The starting design was a 112-residue nanobody directed at a DUF222 domain-containing protein from Actinomycetes. All structures and outcomes described here were predicted by computation, and none was measured in an assay. Residues are numbered sequentially along each chain, not by an antibody scheme.

Target: MTSFAGWSAAELTALAKALHEARFAHEPNDSLVWQSPTVIDLHVAALQELERRRPRRPGSGAPSNGERWLRWRGRPEQEVVVRNLARDPELLQRCRDEGAPFVRALLRPFILEDADVDAILSQARATDRWPDGDADSDERTPAP

Starting design: EVQLVESGGGLVQAGGSLRLSCVASGITIKDDELAWYRQPPGNERDWVATIYKPLIGYADSVKGRFTVSRDNAKNTLYLQMNSLEPEDTATYYCWDFFRRIWGQGTLVTVSS

In silico complex, binder last:
């Protein structure tokens, strides 16, 4: 529904960067911002429009970039997300209750496998639940 | 014109070191999310390392051996590669996440 007609690539880049930083690079992070469906939808739309505008190089053989650069595994933002969840027990509990689909929606447009979701939730539980979390963590949450 | 240009690749013996550079022109890379990817011969492009402000991430296969860094004054991204293994043989590319641009690549060949 969001239209970027009339936006330059530079304007879209600045917007995508601002939204990314608001969601992932800020500490402490404001829950009205980083988990907002409106902010998430706009961030996704800006990145999608930038990808749509990216020139295709004929004969390059370059793989689809959507899958590679959107994969969550290894991204530094996980550290920020874990801390945000650890500081928001209601949101963390909601992630557990609604499960992986909710976590994936919260972290769009990034692509998370089940192991990625599990790692985030186990790490957030270990961080937030001190000292109870430490008792549970004594069994070593099955994280890498 | 906006470009990322990699250099520093070459032939090196296993156990050796190389430092790759990615020089940006036409843009300022300060505070951008920058990454290194590599494409082994006949394979797909794989993620190696990312730097975004103070946050840094590495693929498991390179942790402890590779170091990504940035020099904003020179508008350059670096990849220091130590303890190179034949499996590190690939064309290495730099990538600017927000600007959606790739470099042309620089070939690294690690011989046994």
């Amino acid at each position: 529904m969001t239209s970027f007609a009339g936006w330059s690539a530079a304007e879209l880049t600045a917007l995508a960067k601002a939204l990314h930083e608001a969601r992932f690079a800020h500490e402490p992070n404001d829950s009205l911002v980083w988990q907002s469906p409106t902010v998430i939808d706009l961030h996704v739309a800006a990145l999608q429009e930038l990808e749509r505008r990216r020139p295709r190089r004929p004969g390059s053989g370059a793989p689809s970039n959507g899958e590679r650069w959107l994969r969550w595994r290894g991204r530094p933002e996980q550290e920020v997300v874990v801390r945000n969840l650890a500081r928001d027990p209601e949101l963390l509990q909601r992630c557990r209750d609604e499960g992986a689909p909710f976590v994936r929606a919260l972290l769009r447009p990034f692509i998370l496998e089940d192991a990625d979701v599990d790692a985030i939730l186990s790490q957030a539980r270990a961080t937030d639940r001190w000292p109870d979390g430490d008792a549970d963590s004594d069994e070593r949450t099955p994280a890498p | 014109e906006v470009q990322l240009v990699e250099s520093g690749g070459g032939l090196v013996q296993a156990g050796g070191s190389l430092r790759l550079s990615c020089v940006a022109s036409g843009i300022t890379i300060k505070d951008d999310e920058l990454a290194w990817y590599r494409q082994p011969p006949g394979n797909e492009r794989d993620w190696v390392a990312t730097i975004y402000k103070p946050l840094i991430g590495y693929a498991d296969s390179v942790k402890g051996r590779f170091t990504v860094s940035r020099d904003n004054a020179k508008n350059t991204l670096y990849l220091q590669m130590n303890s190179l293994e034949p499996e590190d043989t690939a064309t290495y590319y730099c990538w600017d996440f927000f600007r959606r641009i790739w470099g042309q690549g620089t070939l690294v060949t690690v011989s046994s």

The nanobody lay across several target helices and their adjoining loops. In CDR3, W95, F97 and R100 gathered around the target's W69, with F97 also reaching L47 and F110, while F98 rested against target A16, K17 and H20. In CDR2, Y52 met target H20 and E21, and T50 and L55 covered P76. In CDR1, D32 and E33 formed salt bridges with target K17 and R75, with E33 also close to E77. Each new design was made from the best so far, called the parent.

The first design combined T50M, F98D and R99H, and its predicted binding was inferior to the parent's. It could not be placed on the target with confidence. In the parent, T50 had touched target P76, F98 had covered A16, K17 and H20, and R99 had only grazed T13. Exchanging the ring at 98 for a small acid was a plausible cause, although the replacements were not separated. None was kept.

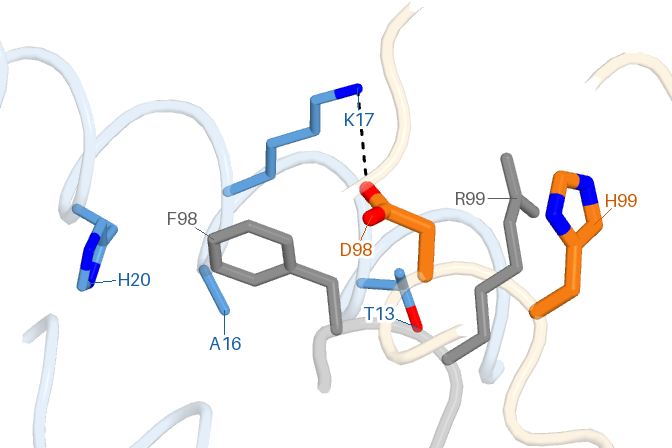
F98D and R99H beside target T13, A16, K17 and H20, with old side chains in gray, new ones in orange and target residues in blue. These views use one predicted model apiece and draw its polar contacts as dashes; the discussion ignores those that don't recur across predictions.

The computed outcome of Y52S, L55I and R99K was a loss of binding, and the design was dropped. Its position on the target was uncertain. Two replacements were conservative, but serine was probably too short to reproduce the packing of Y52 against target H20 or its hydrogen bond to E21.

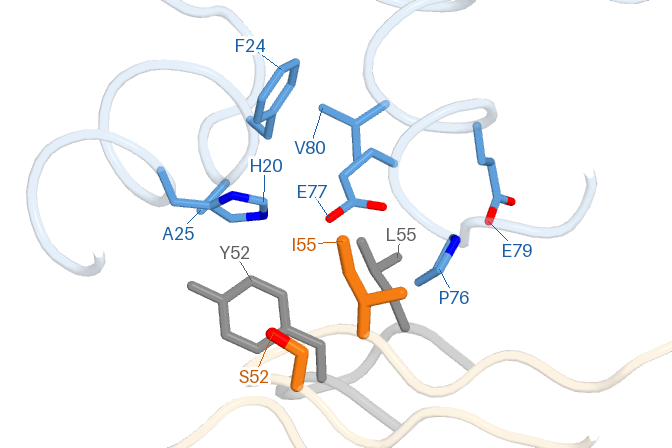
L55I and Y52S near target H20, F24, A25, P76 and V80.

With D32P, L55N and I56W, the nanobody was predicted to bind more weakly, so the parent stayed. No reliable pose emerged. Proline removed the charge that had paired with target K17, asparagine put a polar group where leucine had met P76, and tryptophan added bulk at the rim. Any of these could have contributed.

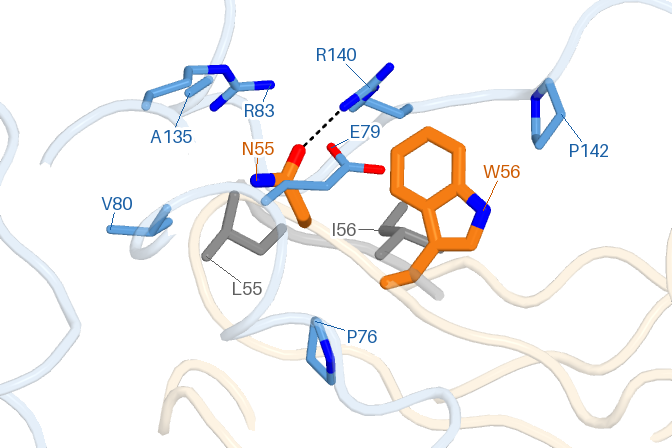
L55N and I56W near target P76, E79, V80 and R83.

In the presence of F97S alone, modelled binding appeared diminished, and the replacement was discarded. The phenyl ring had lain against target L47, W69 and F110, whereas the serine variant had no dependable placement. A small polar side chain presumably left this hydrophobic patch unfilled.

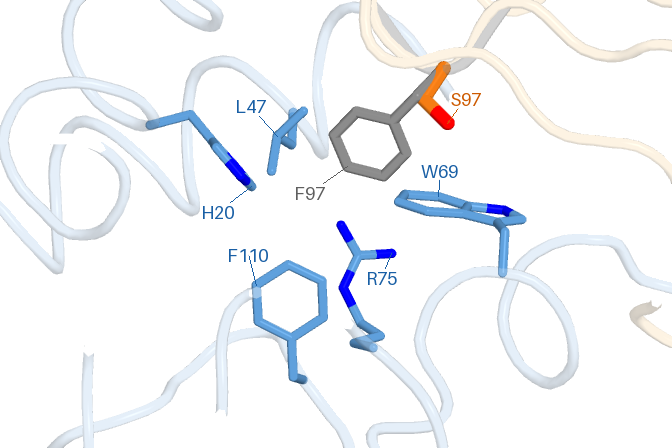
F97S, laid onto the parent's pose, with target H20, L47, W69, R75 and F110.

R100M gave what was predicted to be a better binder, and it became the parent. Arginine had leaned against target L50, R54 and W69 and formed a salt bridge with E51. Methionine gave up the salt bridge, kept that packing and also reached L47. An exposed ion pair often contributes little because water competes for both charges, so nonpolar contact was probably worth more here.

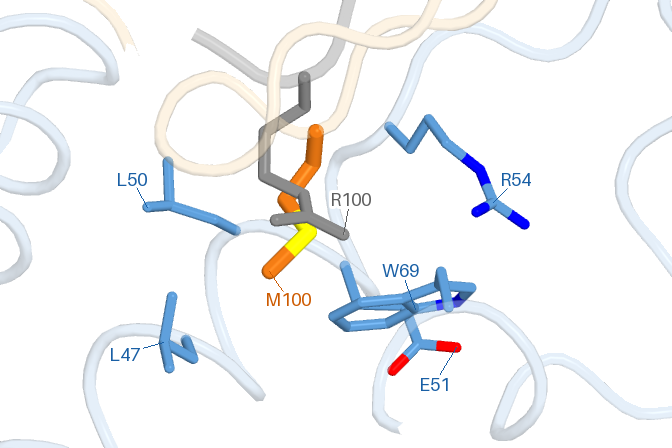
R100M among target L47, L50, E51, R54 and W69.

Set against this parent, the design with W95E, F97E and F98Q was far inferior in predicted binding and was rejected. The three rings had covered target W69, the patch around L47 and L70, and the helix bearing H20. With charged or polar groups in their place, no convincing complex was found, consistent with the high cost of burying such groups against nonpolar surface.

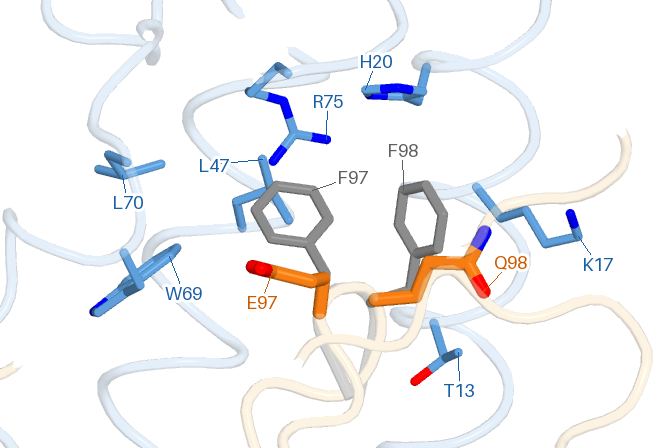
F97E and F98Q, laid onto the parent's pose, near target K17, H20, L47, W69 and L70.

The predicted outcome of G57S was essentially no change, and it was not retained. Glycine had scarcely reached target G74, whereas serine made a hydrogen bond to its backbone. Meanwhile, the binder's Y52 lost its packing against target H20, which may have offset any gain.

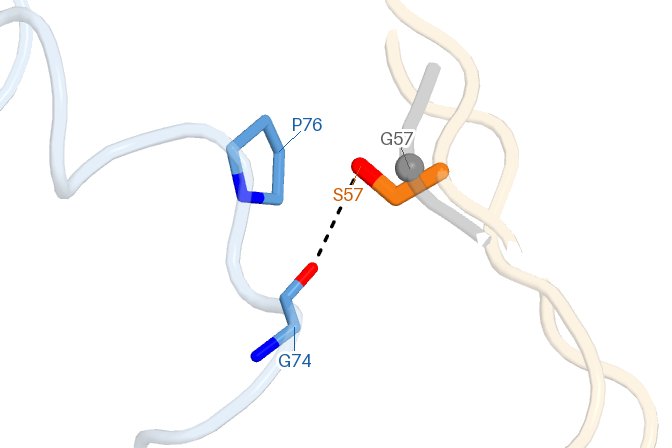
G57S beside target G74 and P76.

The T50V variant and the parent were computed to bind about equally, so threonine remained. Valine has nearly the same shape and sat against target P76 just as threonine had. A new contact between the binder's W102 and target A62 brought no evident benefit.

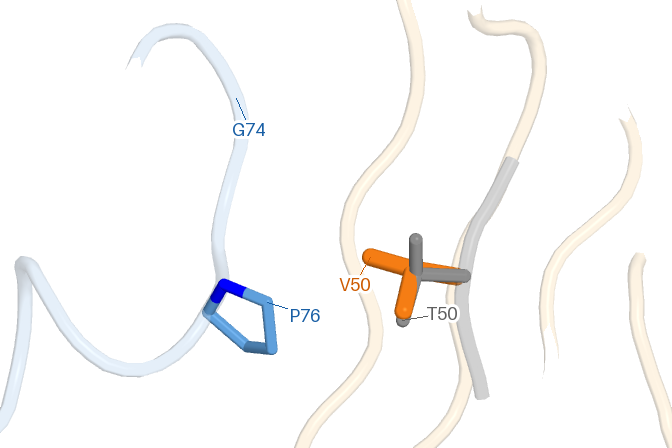
T50V beside target G74 and P76.

With D31K, E33L and T50I, predicted binding was greatly diminished, and all three were set aside. In the parent, the backbone of D31 had hydrogen-bonded to target K17, E33 had paired with R75, and T50 had touched P76. The variant could not be positioned reliably. Removing two acids and adding a lysine near basic target residues may have been unfavorable, as may the extra bulk at 50.

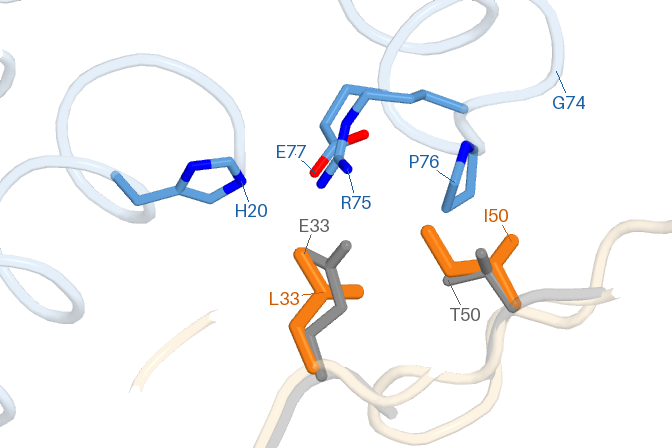
E33L and T50I, laid onto the parent's pose, near target H20, R75, P76 and E77.

E33Y produced a far better binder by prediction and was carried forward. Glutamate had formed a salt bridge with target R75, but at the price of lying near the like charge of E77. Tyrosine hydrogen-bonded to both and laid its ring against E77, so it probably relieved repulsion while preserving polar contact. Elsewhere, the binder's Y93 and W102 gained contact with target G61, and V2 made a backbone hydrogen bond to target R57.

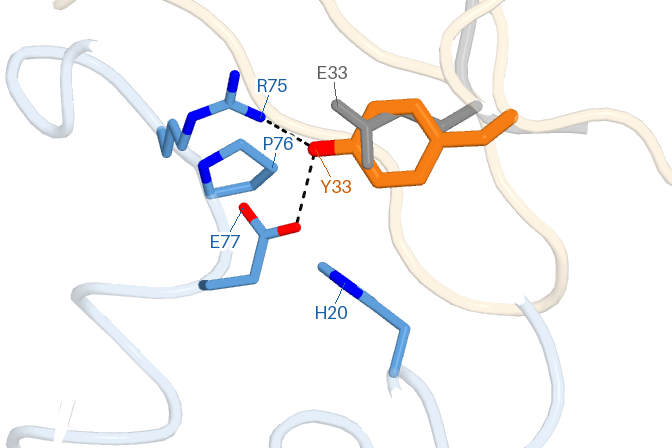
E33Y among target H20, R75, P76 and E77.

The next design carried F97V, R99N and M100F, and its computed binding was far inferior, leaving the parent in place. F100 touched the same target residues as methionine, and position 99 remained marginal. Valine at 97, however, reached only target W69, losing H20, L47 and F110. This shortfall was the likeliest explanation, although several outlying contacts also disappeared.

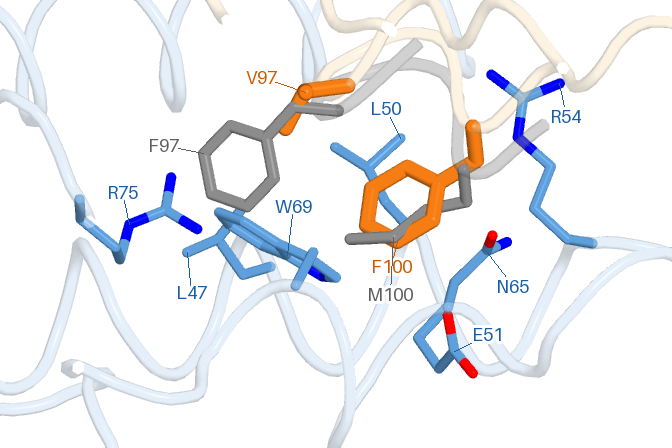
M100F and F97V near target L47, L50, E51, R54 and W69.

The predicted outcome of Y52W, L55R and F97L was an improvement, and all three entered the parent. Tryptophan gave up tyrosine's hydrogen bond to target E21 but spread across H20, E21, F24, A25 and E77. Where leucine at 55 had merely brushed target V80, arginine lay along A25, P76 and V80 and hydrogen-bonded to the A25 backbone. L97 touched less than phenylalanine had, yet held target L47 and reached L70. The broader CDR2 contact may have driven the gain, but no replacement was tested alone.

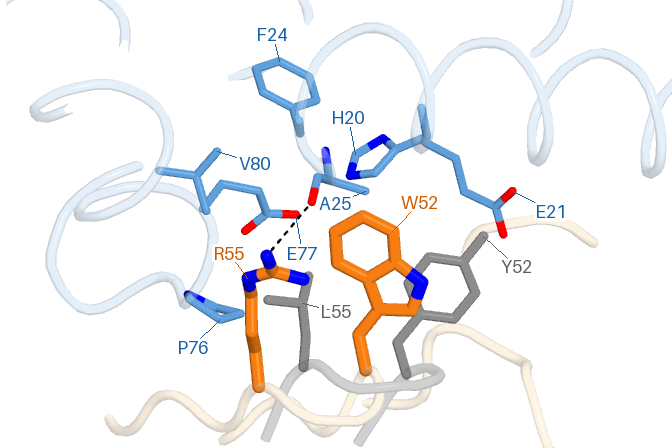
Y52W and L55R against target H20, E21, F24, A25, P76 and V80.

The reversion Y33E was predicted to bind more weakly than this parent, and tyrosine was kept. Glutamate recovered its salt bridge with target R75 and hydrogen-bonded to H20, but it lost the ring's packing against H20 and E77 and again brought a negative charge near E77. The result supported the earlier reading that a neutral ring suited this site better than an acid.

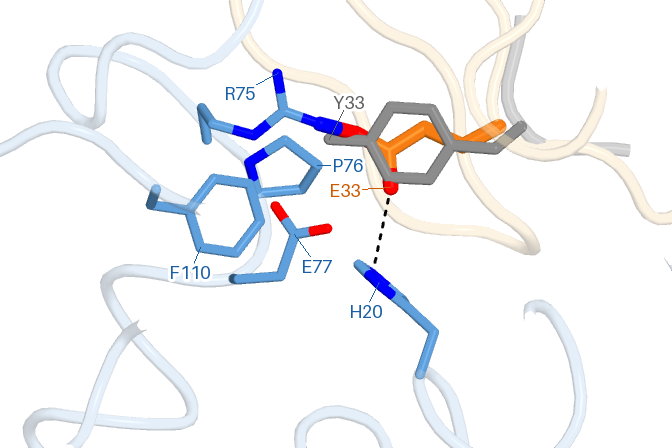
Y33E among target H20, R75, P76, E77 and F110.

In the presence of K53L, P54D and I56T, modelled binding appeared enhanced, and this design became the parent. The local contacts did little to explain it: L53 just reached target A25, D54 had no lasting partner, and T56 skimmed P76 as isoleucine had. The binder's Y58 gained a backbone-to-backbone hydrogen bond with target G74, while R55 lost contact with P76, which hinted at a small shift in CDR2.

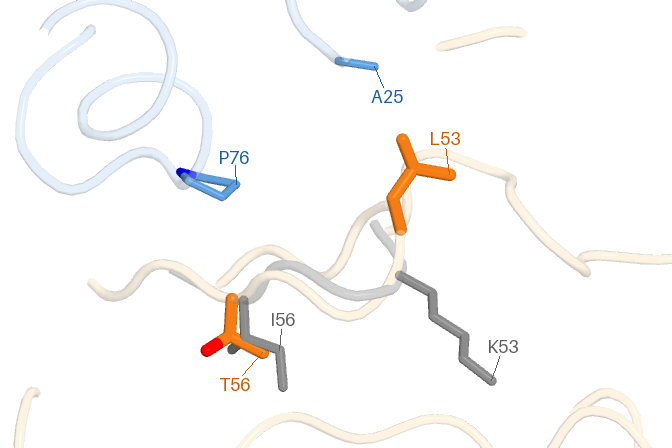
I56T and K53L near target A25 and P76.

D32H, Y33F and G57Q together gave a far worse predicted binder and were not adopted. H32 gained contact with target K17, and Q57 with P76. Phenylalanine at 33 also met P76 and stayed against E77, but it left H20 and had no hydroxyl for the hydrogen bond to E77. The binder's T50 and Y58 lost their hydrogen bonds to target R75 and G74 as well. The new packing apparently did not compensate for these polar losses.

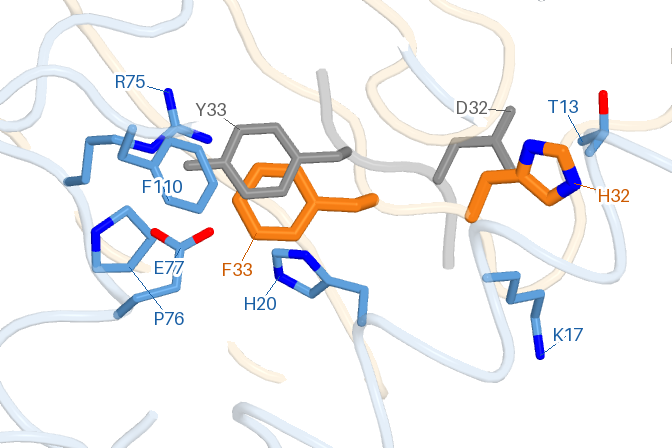
Y33F and D32H near target K17, H20, R75, P76 and E77.

Compared with the parent, the variant with Y33V, T50N and F98M was far inferior in predicted binding, and it was discarded. Its pose was unresolved. It removed the rings on both sides of target H20 and altered the threonine that had hydrogen-bonded to R75 and touched P76, so no single cause could be assigned.

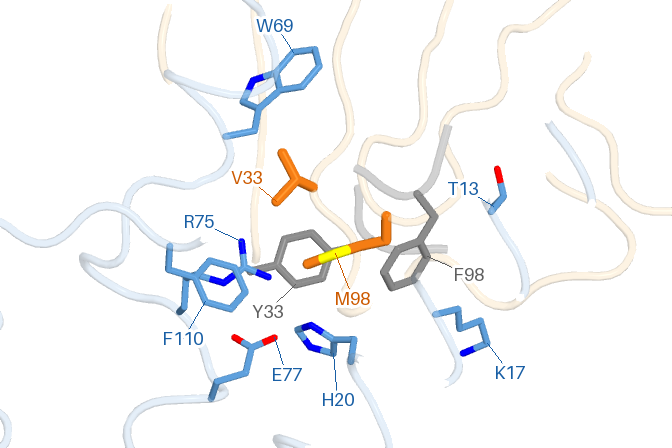
F98M and Y33V near target K17, H20, R75 and E77.

The computed outcome of F98L was a loss, and phenylalanine stayed. Leucine still touched target K17 and H20 but no longer reached A16, and the backbone hydrogen bond to T13 disappeared. The binder's L97 also left target L70, and new polar contacts with target R73 and R75 did not make up the difference. The broad, flat ring probably fitted this helix face better than a branched chain.

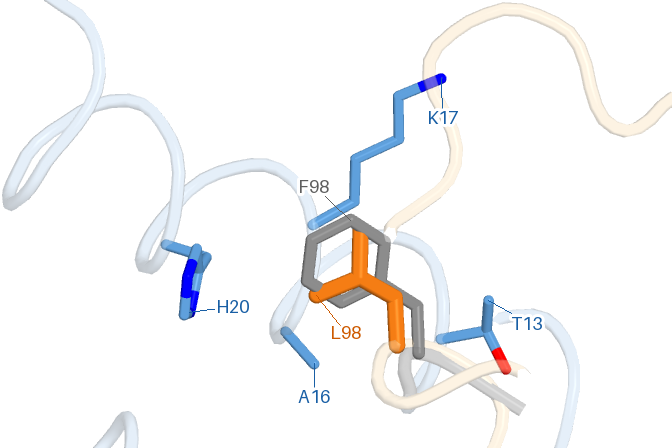
F98L against target T13, A16, K17 and H20.

The best design overall therefore carried E33Y, Y52W, K53L, P54D, L55R, I56T, F97L and R100M. It was predicted to bind far better than the starting design, with a confidently modelled interface.

Final design: EVQLVESGGGLVQAGGSLRLSCVASGITIKDDYLAWYRQPPGNERDWVATIWLDRTGYADSVKGRFTVSRDNAKNTLYLQMNSLEPEDTATYYCWDLFRMIWGQGTLVTVSS

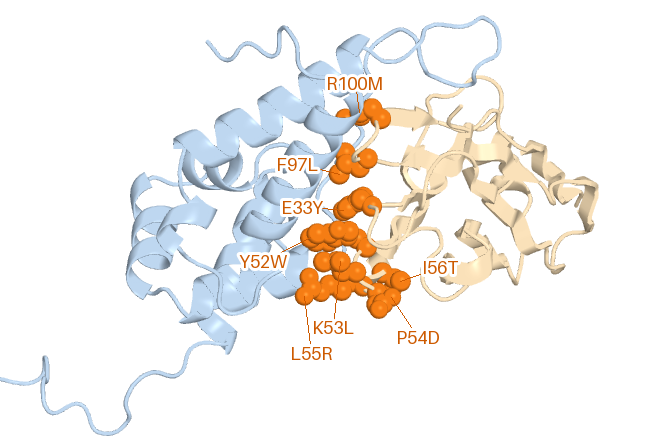
The final complex, with the target in pale blue, the binder in pale orange and side chains that differ from the start as orange spheres.

Taken together, the predictions favored a nonpolar CDR3 over the target's L47, L50, W69 and L70: tryptophan at binder position 95, leucine or phenylalanine at 97, and methionine rather than arginine at 100. Around target H20, they favored aromatic rings, with phenylalanine at 98, tryptophan at 52 and tyrosine at 33, whose hydroxyl could bond to target E77. The best design also held the target's G74 to P76 loop through Y37, W47, T50 and Y58, and reached target A25 with R55, although these contributions were not individually established.

The predictions argued against small or polar side chains at 97, loss of the ring at 98, and an acid at 33 facing target E77. Close-fitting packing generally served better than the salt bridges it replaced, and an added hydrogen bond at the rim did not by itself improve predicted binding.